Target, large ribosomal subunit protein eL31 from the TACK group of archaea: MAEERKIFLRLGRIVREKYPRRRRAAGEVRTIRRIVARIMKIDQEKVKIDPLLNEIIWSRGNNPPRRLRISVEYDEEEGLATVKPLFE

Starting binder, a 126-residue nanobody: DVQLVESGGGLVQAGGSLRVSCAASGRTSGVLLYGWFRQAPGKEREFVAAIITIGGRTYYADSVKGRFTISRDSAKNTVYLQMNSLKPEDTAVYYCAASLYVVYNELRRADYYNYWGQGTQVTVSS

In silico complex, binder last:
Amino acid sequence: MAEERKIFLRLGRIVREKYPRRRRAAGEVRTIRRIVARIMKIDQEKVKIDPLLNEIIWSRGNNPPRRLRISVEYDEEEGLATVKPLFE
Amino acid sequence: DVQLVESGGGLVQAGGSLRVSCAASGRTSGVLLYGWFRQAPGKEREFVAAIITIGGRTYYADSVKGRFTISRDSAKNTVYLQMNSLKPEDTAVYYCAASLYVVYNELRRADYYNYWGQGTQVTVSS
């Protein structure tokens, strides 16, 4: 059965403190994956970032969003979590 | 790397009021959610109230709605719980908690809070 969680993340400080400017978009993706894996209690490799969310994160180069609302859909049969942008 | 210290607990008569405080220090700029939980002897820790740092939206357990108010002074990095119309069943150790994220509809679960204080005792006598 698929389950959905709606999450609000504050990423700006964490990403800027951990990653140099040229790596912040990639760093934000890694940070989201790590946080979602912890929340869902699954391995990071089981967390998939939806292409649209990836586009949003990279849309201003290495200046990714400081705050982000996401929807996490968990597929129990595949053991995978898919992370999508939440537009609500 | 966020430290939370509660204060303001004590003994109070039923029907009285008390304000407990939670001083936050360390890397507090990343905190998105503060919560108050309480634990009475022999019972599990239960949710009392929460406040989201952006926008200030608040949430309460049904058992305290209308009697307790959570608030925050961002300049002092301090979270307050004003407890009015206290009852003996409010007797508990009150814990401050903080989280770097909000899982909507699950912010009442202790599992989703990253940092915890040591607690302050509130005792309500009849």

The site combines a strand surface, including the target's Arg5 through Arg10, with helical residues such as Arg13, Ile35 and Ile39. It mixes positive charges with hydrophobic side chains. The nanobody reaches it with all three binding loops, CDR1, CDR2 and CDR3, and its CDR3 backbone hydrogen-bonds to the target's Lys6 and Phe8.

Every structure and binding outcome here is computed, not measured. Numbering runs sequentially along each chain and follows no antibody scheme. Each trial changes the working design, the best binder so far.

## Trial 1

The binder's Ser29 hydrogen-bonds to target Arg10 and Arg13, and its Leu32 rests on target Phe8, Leu9 and Arg10. Its Asp111 grazes target Lys41, and its Tyr112 hydrogen-bonds to target Arg5. With p.Ser29Asp, p.Leu32Ala, p.Asp111Glu and p.Tyr112Phe, does the nanobody bind the target better or worse than the starting design?

Prediction: Better, and all four carry forward. Asp29 keeps the backbone bond to Arg10 and forms a salt bridge with Arg13, while Ala32 loses Leu9 and Phe112 loses the hydrogen bond. The charge pairing may help, but no change is tested alone.

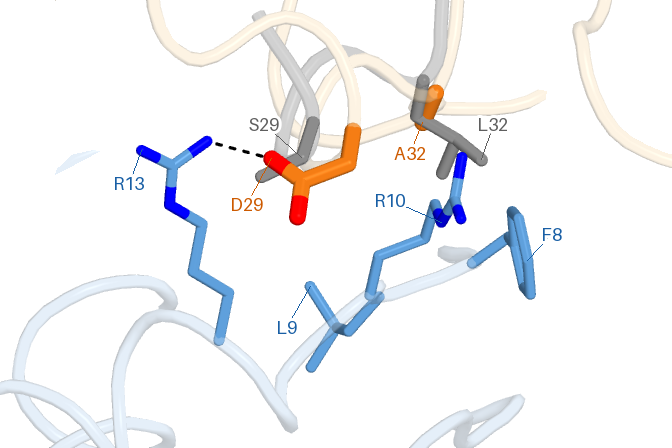
The changes p.Ser29Asp and p.Leu32Ala near target Phe8, Leu9, Arg10 and Arg13, with old side chains gray, new ones orange and target residues blue. In every panel, a dashed line is a polar contact in that particular model; some don't hold up in repeat predictions, and the text doesn't count them.

## Trial 2

The binder's Tyr101 lies against the target's helical Ile35 and Ile39. Is p.Tyr101Thr likely to hurt the interaction?

Prediction: Yes, badly. No reliable pose emerges. Threonine's short, polar side chain probably suits this hydrophobic patch poorly.

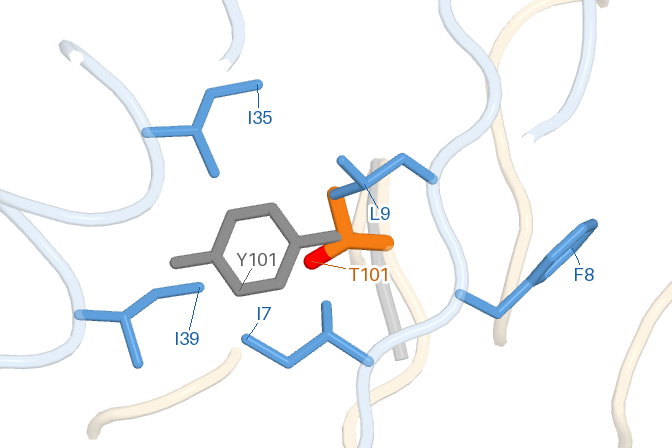
The change p.Tyr101Thr, overlaid on the working design's pose, near target Leu9, Ile35 and Ile39.

## Trial 3

The binder's Gly30 brushes target Arg10, and its Thr53 hydrogen-bonds to that arginine. Would a variant with p.Gly30Glu and p.Thr53Ile bind less well?

Prediction: Yes, less well. Glu30 meets target Arg13 but sits near the like-charged target Glu17. Ile53 cannot keep the hydrogen bond, and binder Ile54 also stops packing against Arg10. Either change could be responsible.

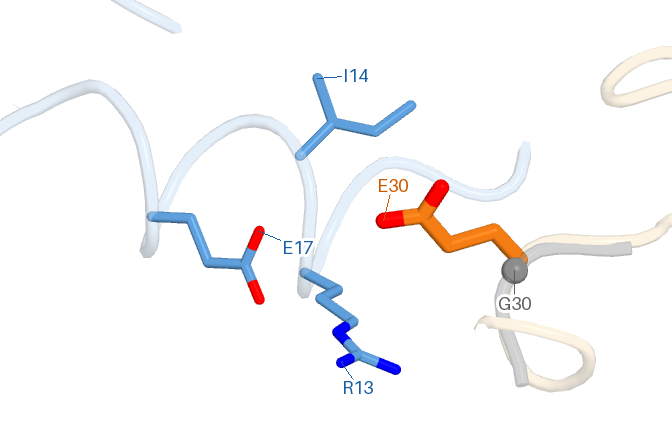
The change p.Gly30Glu near target Arg13, Ile14 and Glu17.

## Trial 4

The binder's Ile54 touches target Phe8, Arg10 and Arg67, and its Tyr101 covers target Ile35 and Ile39. Its Tyr104 lies along target Lys6, Ile7 and Phe8, while its Phe112 skims target Arg5 and Ile39. Does a variant with p.Ile54Leu, p.Tyr101Phe, p.Tyr104Gln and p.Phe112Tyr bind better or worse than the working design?

Prediction: Worse. The placement becomes uncertain, so contacts cannot tell us which change matters.

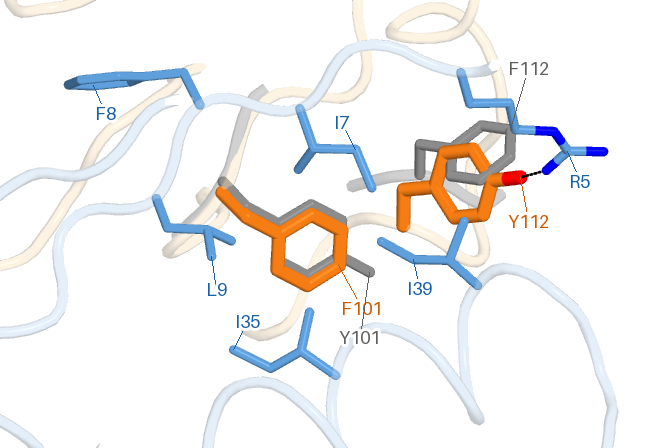
The changes p.Tyr101Phe and p.Phe112Tyr near target Arg5, Ile35 and Ile39.

## Trial 5

Besides packing along the strand, the binder's Tyr104 hydrogen-bonds to target Arg69 and to the backbone of target Lys6. The binder's Glu111 only grazes target Lys41. Are p.Tyr104Arg and p.Glu111Asp likely to hurt?

Prediction: Yes, severely, with no dependable pose. Adding positive charge near Lys6 and Arg69 is a plausible cause, though this trial cannot separate the two changes.

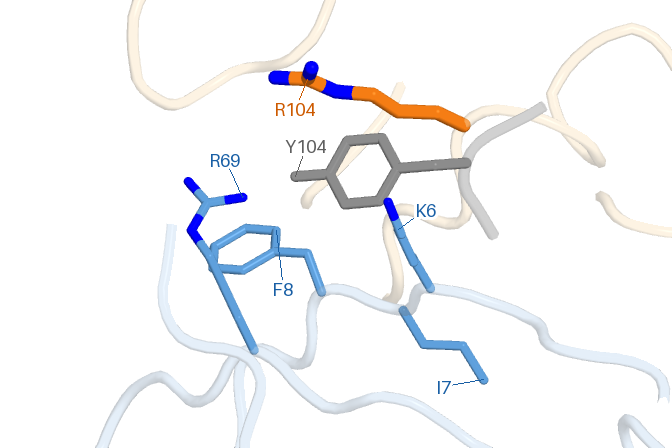
The change p.Tyr104Arg, overlaid on the working design's pose, near target Lys6, Phe8 and Arg69.

## Trial 6

The binder's Asp29 pairs with target Arg13, and its Tyr104 lines target Lys6 through Phe8. Would p.Asp29Glu with p.Tyr104His bind less well?

Prediction: Yes, far less well, and the pose is unresolved. Glutamate keeps the charge with a longer reach, while histidine offers a smaller, more polar ring. Either might disturb the fit.

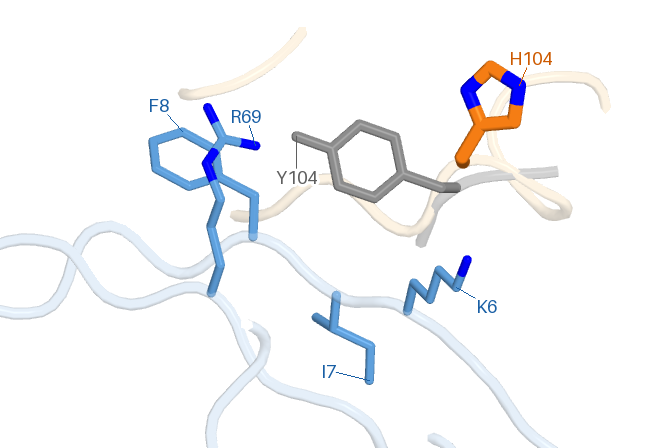
The change p.Tyr104His, overlaid on the working design's pose, near target Lys6, Phe8 and Arg69.

## Trial 7

The binder's Gly30 makes only glancing contact with target Arg10. Does p.Gly30Ser leave the nanobody binding the target better or worse?

Prediction: Neither; binding looks about equal, and Gly30 stays. Serine brushes target Arg10, Arg13 and Ile14, apparently too lightly to matter.

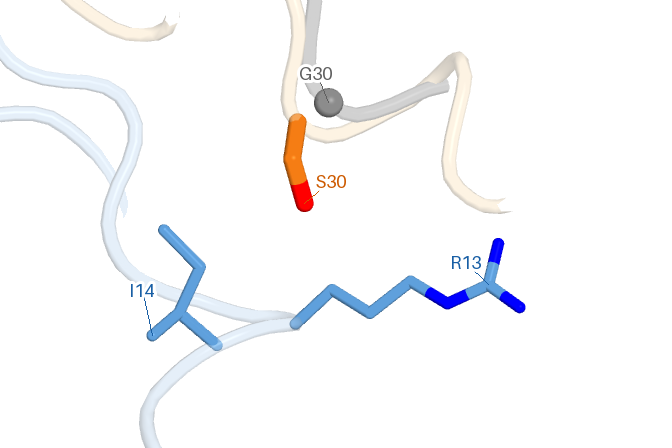
The change p.Gly30Ser near target Arg13 and Ile14.

## Trial 8

The binder's Arg27 and Glu106 form salt bridges with target Glu17 and Arg5, respectively. Its Ala32 touches target Phe8 and Arg10, and its Val102 packs against Phe8 and bonds to its backbone. Are p.Arg27Gln, p.Ala32Gln, p.Val102Gly and p.Glu106Ser likely to hurt?

Prediction: Yes, greatly, leaving no trustworthy pose. The set removes two charged partners, and glycine may loosen the backbone pairing, but the blame cannot be divided.

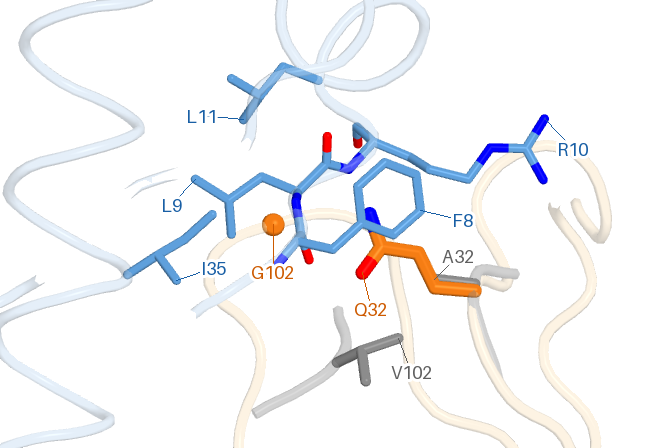
The changes p.Ala32Gln and p.Val102Gly, overlaid on the working design's pose, near target Phe8, Leu9 and Arg10.

## Trial 9

The binder's Tyr104 still sits among target Lys6, Ile7, Phe8 and Arg69. Would p.Tyr104Arg alone bind less well?

Prediction: Yes, much less well, with no settled pose. This change is enough to account for the loss in trial 5. Arginine probably sacrifices hydrophobic packing while bringing positive charge to an already positive surface.

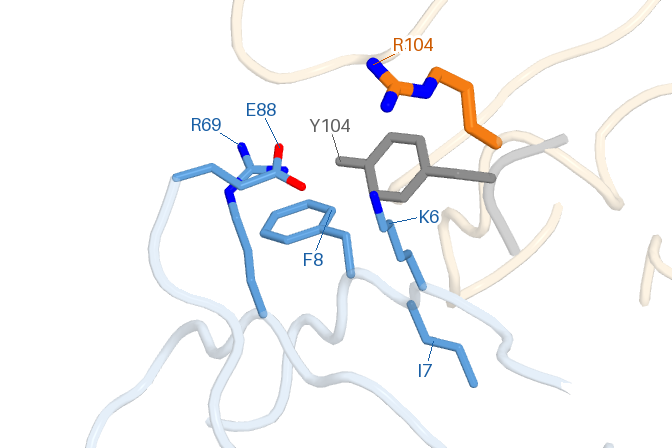
The change p.Tyr104Arg, overlaid on the working design's pose, near target Lys6, Phe8, Arg69 and Glu88.

## Trial 10

In CDR2, the binder's Ile54 rests against target Phe8, Arg10 and Arg67. After p.Ile54Asp, does the nanobody hold the target better or worse?

Prediction: Better, and Asp54 joins the working design. It keeps contact with Phe8 and forms a salt bridge with Arg67. Matching the local charge seems to outweigh the loss of a backbone bond between binder Val31 and Arg10.

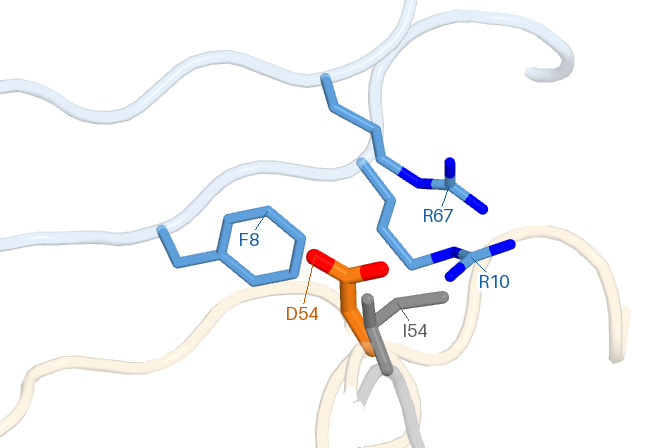
The change p.Ile54Asp near target Phe8, Arg10 and Arg67.

## Trial 11

The binder's Leu100 lightly touches target Leu9, Arg10 and Ile14, and its Tyr104 follows target Lys6 through Phe8. Are p.Leu100Trp and p.Tyr104Arg likely to hurt?

Prediction: Yes, heavily. No convincing pose appears. Arg104 is already damaging alone, so we learn little about tryptophan.

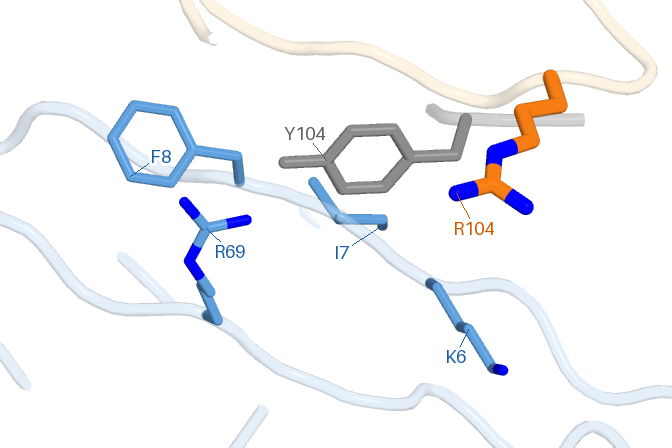
The change p.Tyr104Arg near target Lys6, Ile7, Phe8 and Arg69.

## Trial 12

The binder's Asp54 pairs with target Arg67, and its Leu100 skims target Leu9, Arg10 and Ile14. Its Val103 packs against target Arg5, Ile7 and Ile39, and its Phe112 grazes Arg5 and Ile39. Would p.Asp54Tyr, p.Leu100Tyr, p.Val103Ser and p.Phe112Leu together bind less well?

Prediction: Yes, far less well, without a reliable placement. Losing Asp54's charge and Val103's hydrophobic surface are both plausible causes, but neither is isolated.

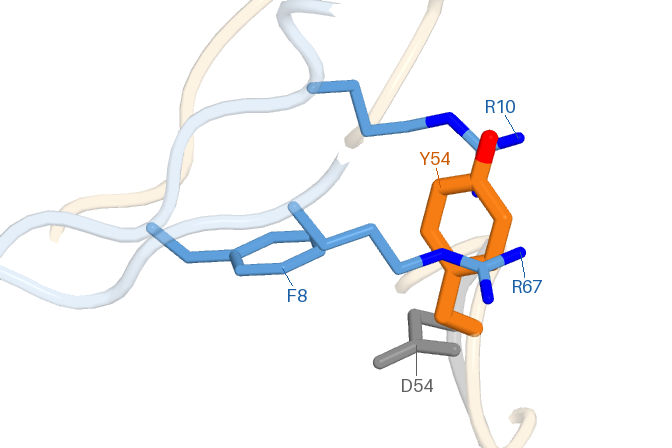
The change p.Asp54Tyr, overlaid on the working design's pose, near target Phe8, Arg10 and Arg67.

## Trial 13

The binder's Val31 just reaches target Arg10, and its Gly55 has no consistent partner. Does a variant carrying p.Val31Tyr and p.Gly55Asp bind the target better or worse than the working design?

Prediction: Better, and both are kept. Neither gains a firm contact, so their own contacts do not explain the result. Elsewhere, binder Leu100 gains a backbone bond with Arg10, and binder Arg109 no longer crowds target Arg5, suggesting an indirect effect.

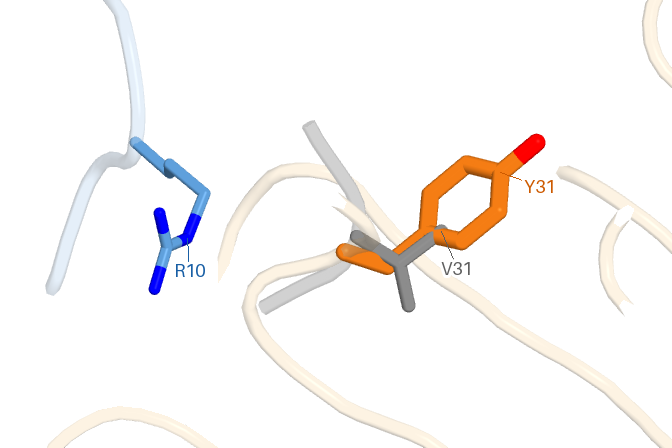
The change p.Val31Tyr near target Arg10.

## Trial 14

The binder's Gly26 hydrogen-bonds through its backbone to target Arg13, while its Tyr101 now covers target Leu9, Ile35 and Ile39. Are p.Gly26Arg and p.Tyr101Ile likely to hurt?

Prediction: No, they should help, and both carry forward. Arg26 has no stable partner, Ile101 holds Leu9 and Ile35, and binder Leu100 replaces binder Asp29 in packing against Arg13. The gain cannot be assigned to either change, but position 101 apparently needs no aromatic ring.

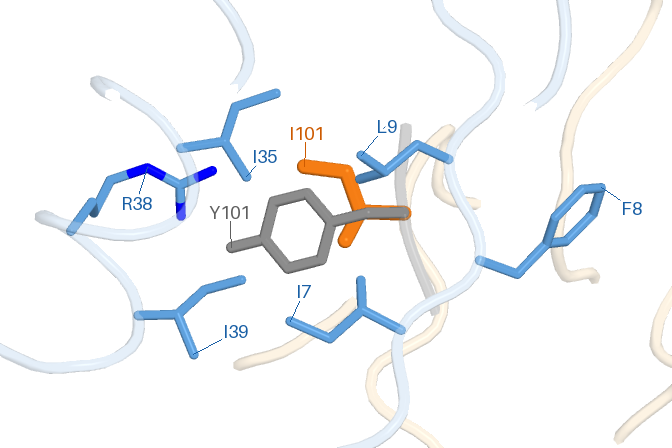
The change p.Tyr101Ile near target Leu9, Ile35 and Ile39.

## Trial 15

The binder's Tyr104 bonds to the backbone of target Lys6 and packs along target Lys6, Ile7 and Phe8. Would p.Tyr104Leu bind less well?

Prediction: No, it would bind better, and Leu104 is adopted. It keeps the backbone bond and the packing against Lys6 and Phe8. Binder Ile52 now meets Phe8 as binder Ala32 and Asp54 leave it, and Asp54 trades a salt bridge with target Arg69 for one with target Arg10. Unlike glutamine, histidine or arginine, leucine is nonpolar, which probably suits Phe8 and the carbon chain of Lys6.

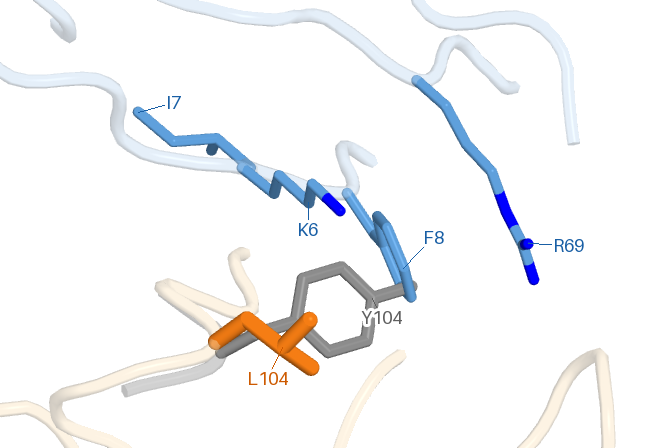
The change p.Tyr104Leu near target Lys6, Ile7, Phe8 and Arg69.

## Trial 16

The binder's Asp29 now pairs with target Arg16 and retains its backbone bond to target Arg10. Does p.Asp29Phe leave the nanobody gripping the target better or worse?

Prediction: Worse, so Asp29 stays. Phenylalanine leans against target Arg13 but makes neither polar contact, and that packing seems insufficient compensation.

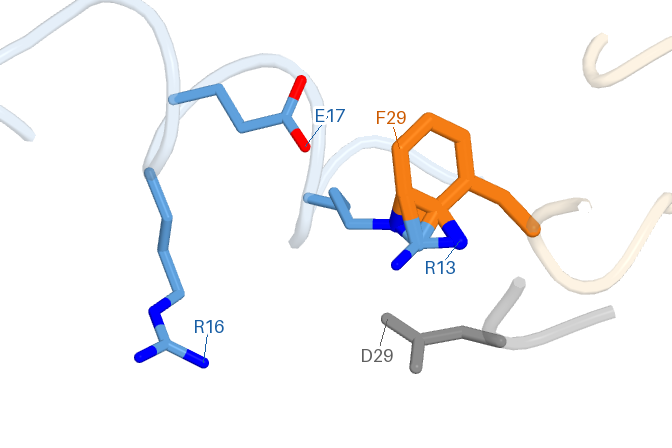
The change p.Asp29Phe near target Arg13, Arg16 and Glu17.

## Trial 17

The binder's Ile101 sits against target Leu9 and Ile35. Is p.Ile101Val likely to hurt?

Prediction: No, binding probably stays about the same, and Ile101 remains. Valine keeps both contacts. Its shape resembles threonine's, so the loss in trial 2 may reflect polarity more than size, although the surrounding design has since changed.

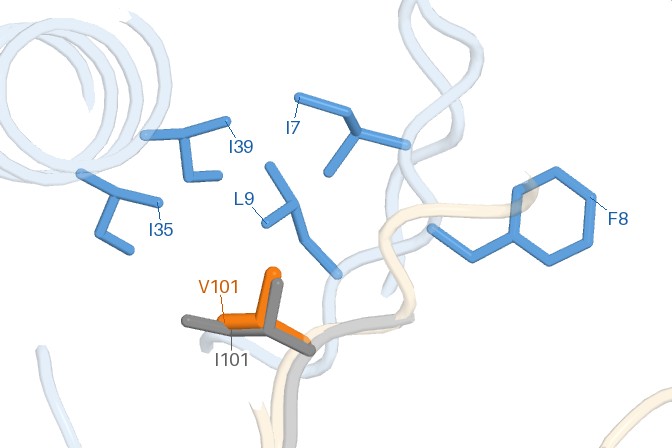
The change p.Ile101Val near target Leu9, Ile35 and Ile39.

## Trial 18

The binder's Arg27 no longer has a lasting contact with the target. Would p.Arg27Leu bind less well?

Prediction: No, about as well, and Arg27 is retained. Leucine reaches target Arg13, but this extra contact seems to add little.

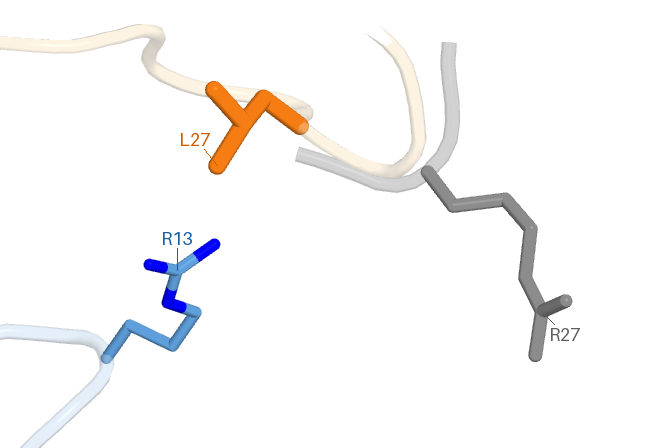
The change p.Arg27Leu near target Arg13.

## What the target wants

The best design comes from trial 15. It has a confidently modelled interface and is predicted to bind far better than the starting nanobody.

Final sequence: DVQLVESGGGLVQAGGSLRVSCAASRRTDGYALYGWFRQAPGKEREFVAAIITDDGRTYYADSVKGRFTISRDSAKNTVYLQMNSLKPEDTAVYYCAASLIVVLNELRRAEFYNYWGQGTQVTVSS

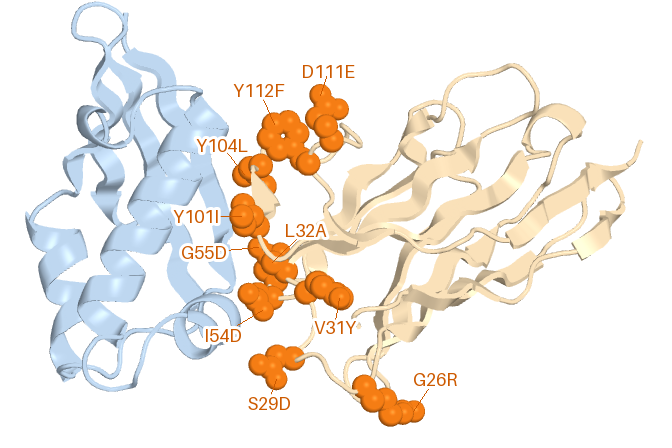
The final complex, with the target pale blue, the binder pale orange and side chains that differ from the start as orange spheres.

The predictions favor a CDR3 that pairs with the target's strand, with backbone bonds from binder Leu100, Val102 and Leu104 to target Arg10, Phe8 and Lys6, respectively. They favor hydrophobic side chains along this stretch: isoleucine or valine at binder position 101 against target Leu9 and Ile35, and leucine at 104 against target Lys6 and Phe8. Binder Leu100 adds packing against target Ile14, Val102 and Ile52 against target Phe8, and Val103 against target Ile7 and Ile39.

Around this core, the predictions favor acidic residues facing the target's arginines. The clearest support is for binder Asp54, which pairs with Arg10 and Arg67, and binder Asp29, which pairs with Arg16. Binder Asp55 and Glu106 also pair with Arg69 and Arg5 in the final model, though neither is tested alone. Placement seems to matter, since the variants carrying glutamate at binder position 29 or 30 fare worse, each alongside another change.

The predictions argue most directly against arginine at binder position 104, threonine at 101 and phenylalanine at 29. Extra contacts from Leu27 or Ser30 on the binder bring no clear predicted gain.